A phenylalanine on a helix, with leucines beside it, marks this site on a GRAM domain-containing protein from Tumebacillus. Strands and loops make up the rest of the surface, and the binder is a nanobody. Every structure and binding verdict here comes from computation, not from measurement.

Target: MEDVLTSAGEQTLWSGLANRTQNAFRAVSGTLYLTNRKLSFVVHPFDSNVWGQNWSAELHEIKAVDLHPIDLKDLFGGGLRKRLRVEMVDGSVELFVVNHLERVIALLRQQIC

Starting nanobody: QVQLQESGGGLVQAGGSLRLSCAASGTTFSINDTGWYRQAPGKEREFVATILRSGTTLYADSVKGRFTISRDNAKNTVYLQMNSLKPEDTAVYYCAVRRFYGGNPLLYTYYWGQGTQVTVSS

Here is the predicted structure of the unmutated complex.
């Protein structure tokens, strides 16, 4: 099995289905992977997801993770559910719908500095 | 394989009405979320109305009370009834479906129609 998400010495600690918010009217389904080095989102290869984009961040690039509240203005962007908010050291923000959000936040906080 | 075709656009005077239709092949509206979006020249695409698979409807503030989204499951068609049209409603209107895979609410993708022009003259 080719491990496109991990390099030598890298171990997957957790993974789960997720939707990554792209804008207020679009979120993309995929899998979120947490390793000992990075957090990565891999787009699910659905019929139309060929236009979705993978995303990743090294753990040291992540400033904080938090709960992002329900936002109905963001309806097709994932705002009908509380989301994982990943704040980057460069000030950018990523939003993901995940199951077991509180547990995922706790796990990520253990892995980031 | 999934195709959405909008129809019912055209030129109408302010205060008038139009009814847009979105017919689908390759998917079923009653088990998916469907919405209408619009894009005016030089502007970003914006939300207009949605009908969720549960039947719940939601509207942008700018269209509440004037527009009504509905779904005819037998015809696999979603409609947007647009009343009291204003020049500000001029845009290309797009139908979009959020198609779910299986029972998992995190497994979905989007399909979009090609759009239909609505022009409201003063």
């Amino acid at each position: 099995m080719e491990d496109v998400l991990t390099s030598a010495g890298e171990q997957t600690l957790w993974s789960g289905l997720a939707n990554r918010t792209q804008n207020a009217f679009r979120a993309v389904s995929g899998t979120l992977y947490l390793t000992n080095r990075k957090l990565s989102f891999v787009v699910h290869p659905f019929d139309s997801n060929v236009w979705g984009q993978n995303w990743s961040a090294e753990l040291h690039e992540i400033k904080a993770v938090d709960l992002h509240p329900i936002d109905l203005k963001d309806l097709f962007g994932g705002g009908l559910r509380k989301r994982l908010r990943v704040e980057m050291v460069d000030g950018s923000v990523e939003l993901f719908v995940v199951n077991h959000l509180e547990r995922v936040i706790a796990l990520l906080r253990q892995q980031i500095c | 394989q999934v195709q959405l075709q909008e129809s019912g656009g055209g030129l109408v005077q302010a205060g008038g009405s139009l009814r847009l239709s979105c017919a689908a092949s390759g998917t079923t509206f009653s088990i998916n979320d469907t919405g209408w979006y619009r894009q005016a020249p030089g502007k970003e695409r914006e939300f207009v109305a949605t009908i969720l698979r549960s039947g719940t409807t939601l509207y942008a503030d700018s269209v509440k009370g004037r527009f009504t989204i509905s779904r005819d499951n037998a015809k696999n068609t979603v409609y947007l009834q647009m009343n009291s049209l204003k020049p500000e409603d001029t845009a290309v209107y797009y139908c979009a479906v959020r198609r779910f895979y299986g029972g998992n609410p995190l497994l979905y993708t989007y399909y979009w129609g090609q759009g239909t022009q609505v022009t409201v003259s003063s």

Numbering runs sequentially along each chain, with no antibody scheme. Substituted residues always belong to the binder, and the residues they touch to the target. Each candidate is compared with the template, the best design so far.

In the binder's CDR3, P105 grazes N19, Y108 hydrogen-bonds to N19 and S29, T109 to S48 and N49, and Y110 lies against R26, A27 and F76. After P105→W/Y108→V/T109→K/Y110→N, does the binder attach better?

Prediction: No, it attaches less well, and the starting design remains the template. No reliable pose emerges, so lost hydrogen bonds are only a possible cause.

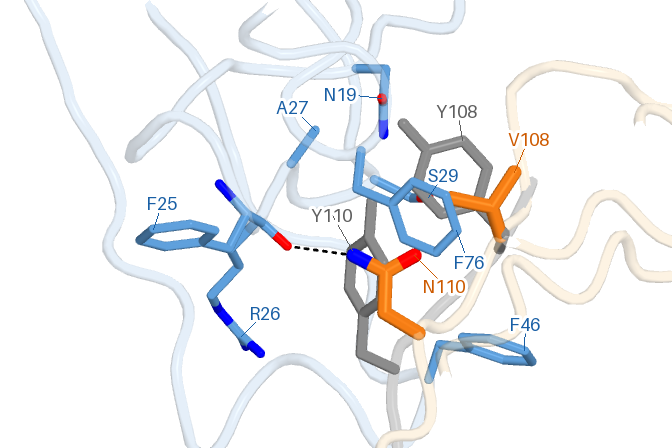
Y110→N and Y108→V near target N19, A27 and F76, with old side chains gray, new ones orange and target residues blue. Throughout, dashed lines are the polar contacts of just the one model drawn; only those that persist from model to model count as bonds in the text.

L106 rests on the target's L17, V97 and V98, Y110 on F76, and Y111 hydrogen-bonds to D47. How does L106→A/Y110→F/Y111→R change binding?

Prediction: It erodes binding severely. The binder's placement is uncertain, but alanine is probably too small to cover leucine's hydrophobic patch.

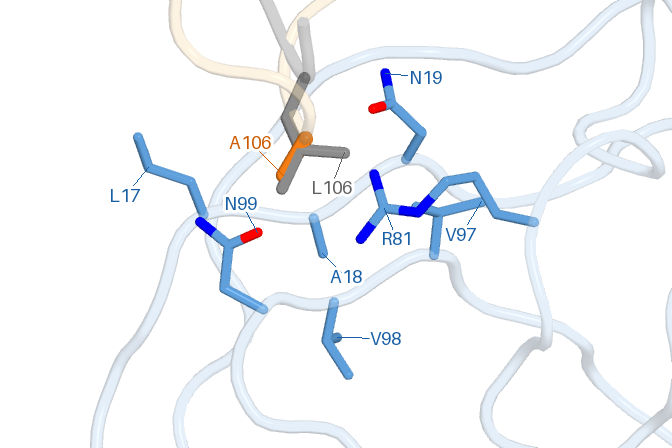
L106→A near target L17, V97 and V98.

L107 leans on H44 and F46, between P105 near N19 and Y110 on F76. Is the P105→I/L107→S/Y110→R variant going to bind worse?

Prediction: Yes, much worse, with no dependable pose. Serine may give up nonpolar contact, and arginine brings positive charge near the target's R26.

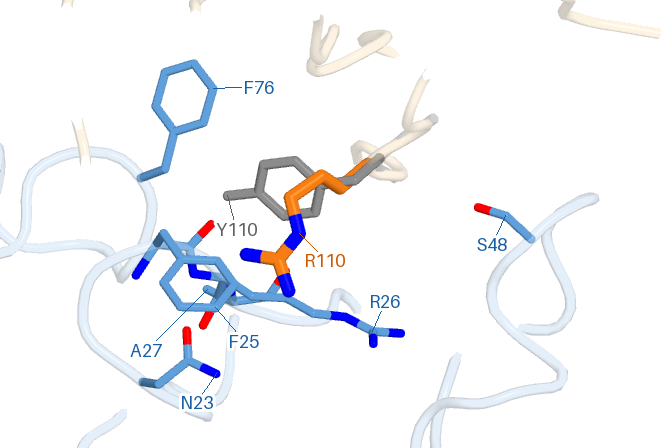
Y110→R, overlaid on the template's pose, near target R26, A27 and F76.

T50 in CDR2 touches L75, L106 bonds through its backbone to N19 and S29, and Y111 meets D47. If T50→G/L106→P/Y111→R were the only difference from the template, would binding remain the same?

Prediction: No, it would fall sharply. The geometry is unresolved, though proline has no backbone NH to donate and could disturb those bonds.

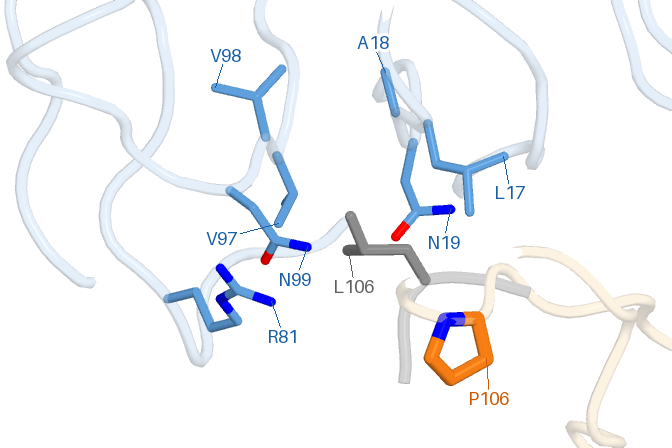
L106→P, overlaid on the template's pose, near target L17, N19 and V97.

L106 covers L17, L107 touches F46, and Y110 hydrogen-bonds to the backbone of A27 and F76. Does L106→Y/L107→V/Y110→W enhance binding?

Prediction: No, it greatly reduces binding. The larger rings may not fit, but without a trustworthy pose that is conjecture.

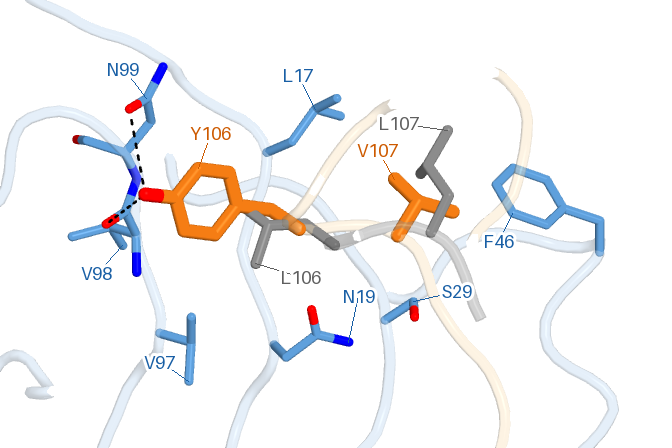
L106→Y and L107→V near target L17, F46 and V97.

R53 in CDR2 has no steady partner, while CDR3's Y101 touches F46, Y108 N19 and Y110 F76. Can you say whether the binder attaches better after R53→W/Y101→R/Y108→F/Y110→N?

Prediction: It attaches less well, and its position is unclear. Phenylalanine lacks Y108's hydroxyl, but any of the substitutions could be responsible.

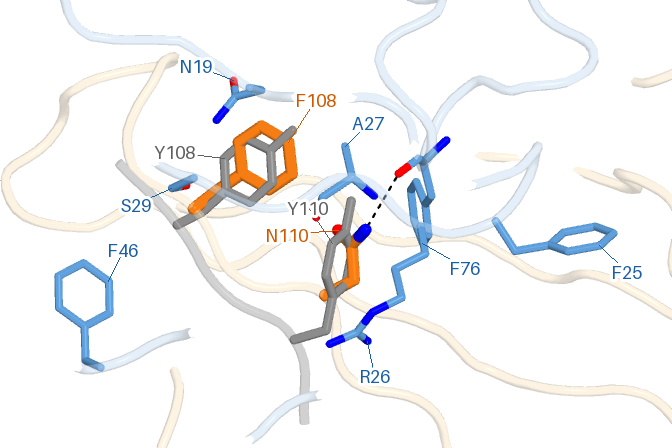
Y110→N and Y108→F near target N19, A27 and F76.

In CDR2, L52 touches L80 and L58 brushes L75; in CDR3, Y101 meets F46 and L106 the target's V97 and V98. What does L52→R/L58→G/Y101→H/L106→D do to binding?

Prediction: It erodes binding heavily, leaving no credible arrangement. Putting charges against hydrophobic patches is a likely cost, since they must shed water without gaining a partner.

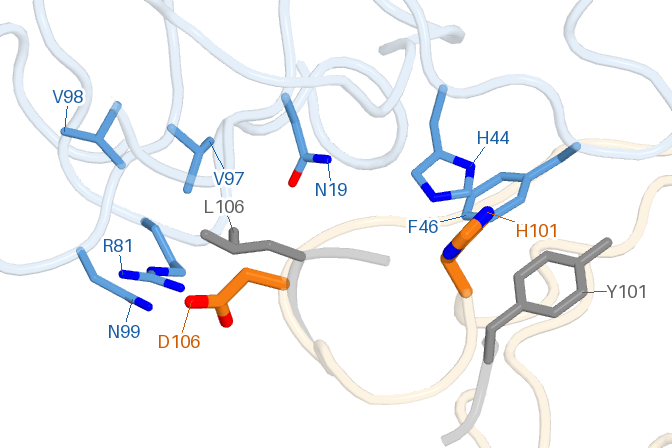
L106→D and Y101→H, overlaid on the template's pose, near target F46, V97 and V98.

D33 and G35 in CDR1 lie at the edge of F76, and L107 contacts H44 and F46. Will D33→G/G35→D/L107→I bind worse?

Prediction: Yes, far worse. The model cannot place this candidate securely; aspartate may crowd F76 where glycine leaves room.

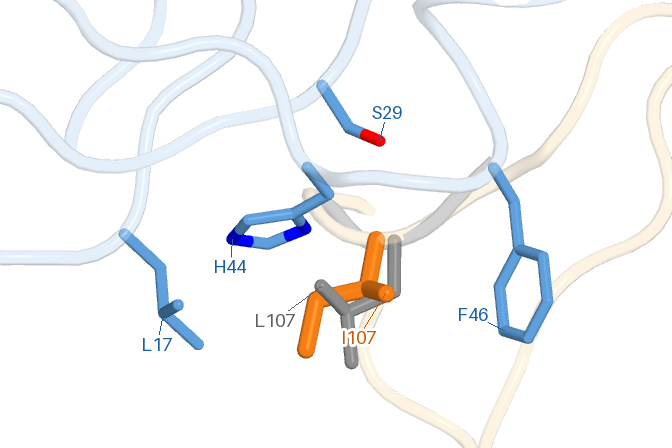
L107→I near target H44 and F46.

G35 skims F76, L52 sits on L80, R99 just reaches D47, and Y101 rests on F46. With G35→R/L52→H/R99→G/Y101→K as the only difference, would binding hold steady?

Prediction: No, it would drop steeply. No pose is convincing, though long charged side chains seem poor partners for the target's phenylalanines.

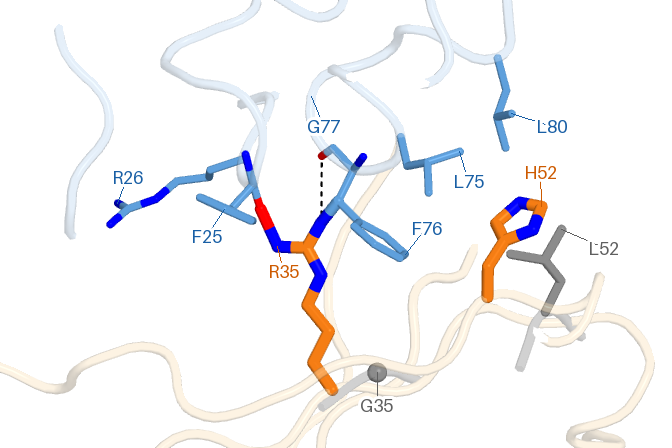
G35→R and L52→H near target L75, F76 and L80.

P105 hardly meets N19, T109 touches F46 and bonds to S48 and N49, and Y110 spans R26, A27 and F76. Does the P105→D/T109→Q/Y110→Q variant enhance binding?

Prediction: Yes, greatly, and it becomes the template. D105 approaches R81, Q109 lies against D47, and Q110 touches R26 and hydrogen-bonds to the backbone of F25 and A27. Binder L107 loses its F46 contact and Y108 its hydrogen bond to N19. Charge pairing and glutamine's amide plausibly outweigh those losses, although no single substitution can be credited.

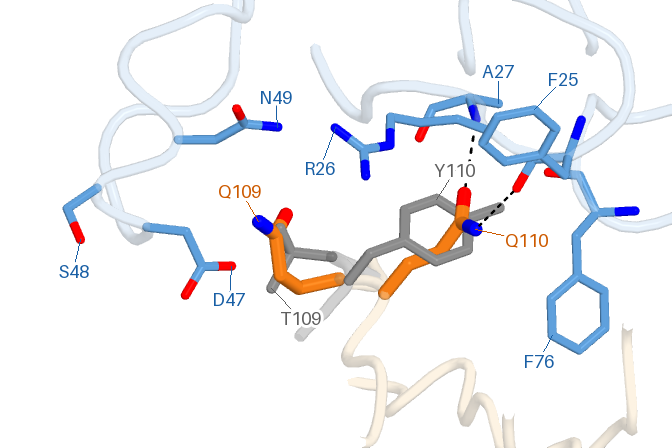
Y110→Q and T109→Q near target F25, A27 and D47.

In CDR3, the binder's V97 brushes F76, R99 has no lasting contact, and Y108 lies on N19 with a backbone bond to S29. How does V97→A/R99→Y/Y108→M alter binding?

Prediction: It boosts binding, and all three substitutions are carried forward. M108 keeps those contacts and adds A27, perhaps because a flexible chain follows the strands better than a ring. A97 still brushes F76 and Y99 has no steady partner. Elsewhere, binder D33 gains F76 and L107 trades H44 for L17, while binder F47 leaves L75 and Q109 leaves D47.

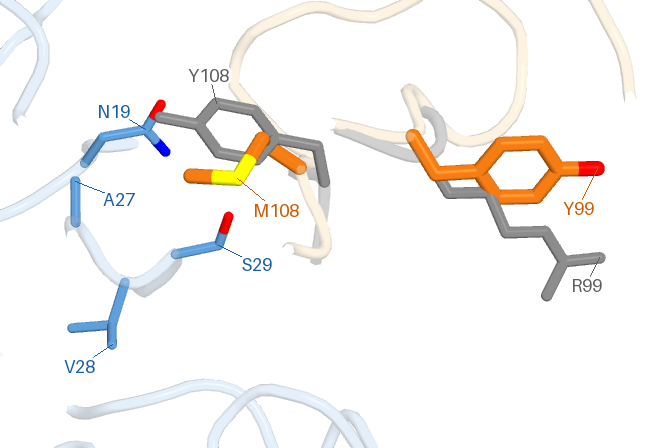
Y108→M and R99→Y, with target N19, A27 and S29.

In this template, D33 presses on F76, L58 on L72, L107 on L17 and Q109 on F46. Is D33→Q/L58→E/L107→I/Q109→G going to bind worse?

Prediction: Yes, much worse. Q33 only skims the helix, E58 grazes L72 and K73, and G109 gives up F46. I107 keeps L17 and reaches F46, and new contacts appear elsewhere, but these apparently cannot offset looser packing on the helix.

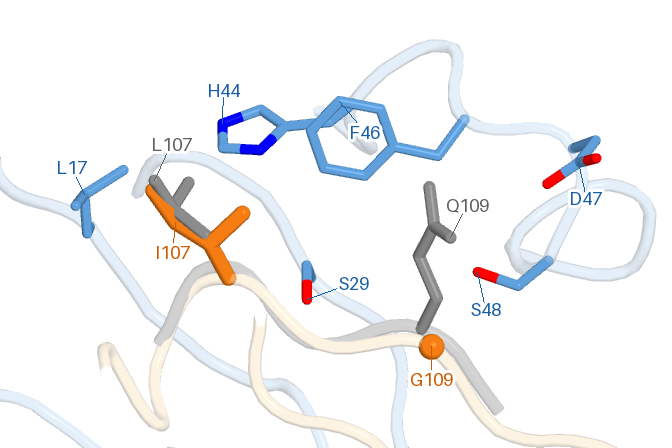
L107→I and Q109→G near target L17, F46 and S48.

D105 now forms a salt bridge with R81, L106 covers the target's L17 and V97 through N99, and Y111 touches S48. If only D105→L/L106→F/Y111→F changed, would binding stay the same?

Prediction: No, it would decrease greatly. L105 makes a backbone bond to N19 but cannot pair with R81, and F111 loses S48. F106 keeps the patch and adds A18, while binder D33 and L107 lose their packing. The missing salt bridge is a plausible contributor.

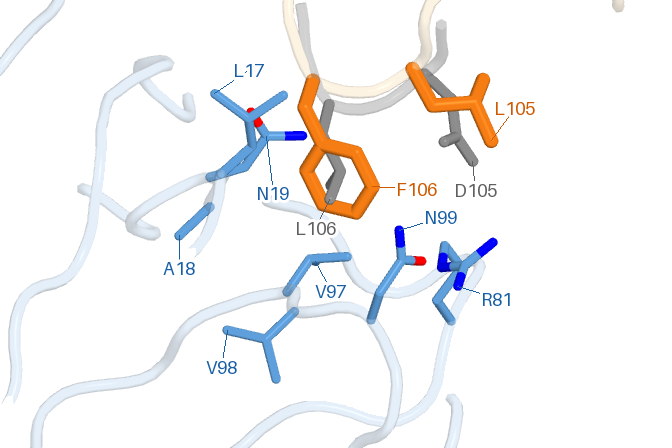
L106→F and D105→L near target L17, R81 and V97.

L58 touches L72, D105 pairs with R81, M108 lies on N19 and A27, and Q110 bonds to the backbone of A27 and F76. Does L58→W/D105→W/M108→Y/Q110→I strengthen binding?

Prediction: No, it weakens binding drastically, and no firm pose is found. Tryptophan cannot supply aspartate's charge, nor isoleucine glutamine's amide, which may explain the loss.

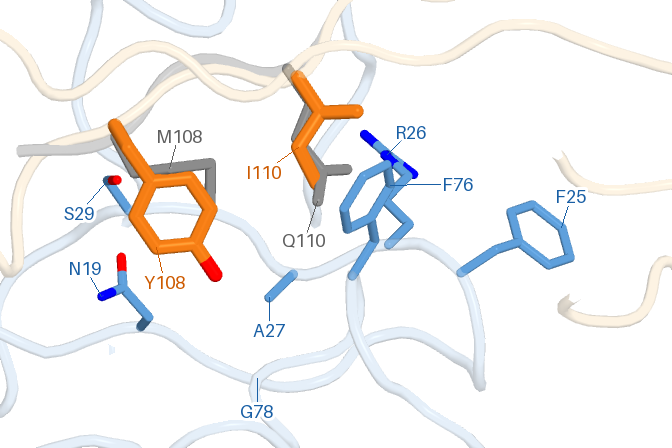
M108→Y and Q110→I near target N19, A27 and F76.

In CDR1, T28 has no regular target contact and T34 skirts F76, as does CDR3's A97; L58 rests on L72. After T28→I/T34→R/L58→I/A97→G, does the binder attach better than before?

Prediction: Yes, it attaches better, and this candidate takes over as the template. I58 touches both L72 and L75, and Q110 gains packing against F76. I28 still has no steady contact, and R34 and G97 stay at F76's margin. A closer hydrophobic fit is a reasonable inference, though isoleucine is not tested alone.

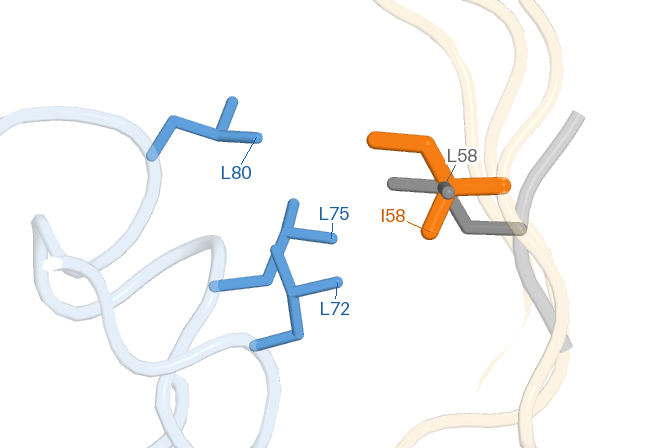
L58→I near target L72, L75 and L80.

D105 pairs with R81, Q109 touches F46, and Q110 bonds to the backbone of F25, A27 and F76. What effect does D105→W/Q109→H/Q110→N have on binding?

Prediction: It erodes binding badly. H109 keeps F46 and adds a hydrogen bond to S48, but W105 merely lies against R81 and N110 loses the backbone bonds. Asparagine, one carbon shorter than glutamine, probably cannot reach them.

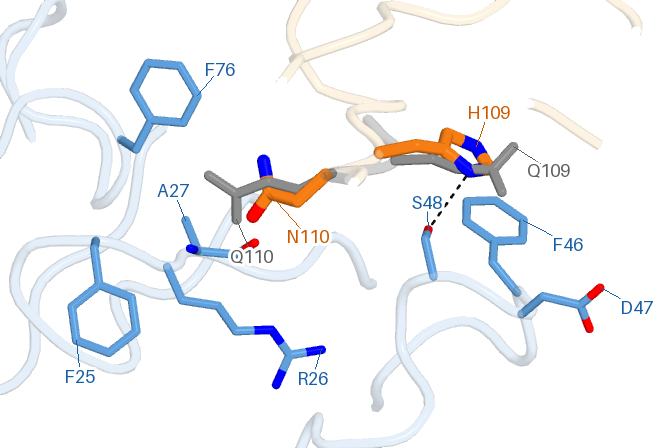
Q110→N and Q109→H near target F25, A27, F46 and F76.

The binder's A96 and R98 both press on F76, while L106 covers its hydrophobic patch and bonds to N19. Will the A96→L/R98→V/L106→V variant bind worse?

Prediction: Yes, far worse. L96 and V98 still touch F76, and binder T50 joins them. V106 gains A18 but loses N99 and the N19 bond, while M108, Q109 and Q110 lose packing on A27, F46 and F76 respectively. The altered shapes may shift CDR3 as a whole.

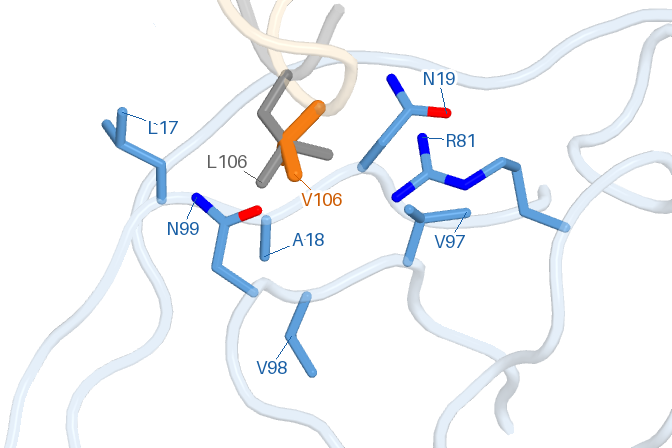
L106→V near target L17, N19, V97 and N99.

The best design overall is therefore the template carrying T28→I/T34→R/L58→I/V97→G/R99→Y/P105→D/Y108→M/T109→Q/Y110→Q. It is predicted to bind far better than the starting design, with a confidently modelled interface.

Final nanobody: QVQLQESGGGLVQAGGSLRLSCAASGTIFSINDRGWYRQAPGKEREFVATILRSGTTIYADSVKGRFTISRDNAKNTVYLQMNSLKPEDTAVYYCAGRYFYGGNDLLMQQYWGQGTQVTVSS

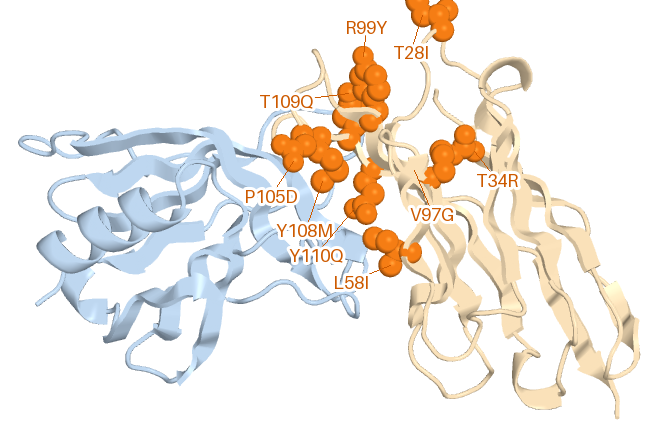
The final complex, with the target pale blue, the binder pale orange and side chains that differ from the start as orange spheres.

The predictions favor a binder that surrounds the target's F76, here with Y37, A96, R98 and Q110, and covers its F25 with framework Y37, R45 and W112. The target's L72, L75 and L80 suit largely nonpolar partners, supplied by binder F47, T50, L52 and I58.

Along CDR3, they favor aspartate at 105 to pair with R81, leucines at 106 and 107 on the patch around L17, and methionine at 108 across N19 and A27, with backbone bonds to N19 and S29 preserved. Glutamine at 109 touches F46, and glutamine at 110 has the reach to hydrogen-bond to the target's backbone.

They disfavor replacing L106, giving up the charge at 105, shortening Q110, putting charged side chains at 35, 52 or 58, and losing Y111. Because every candidate combines substitutions, these preferences are inferred from groups of changes.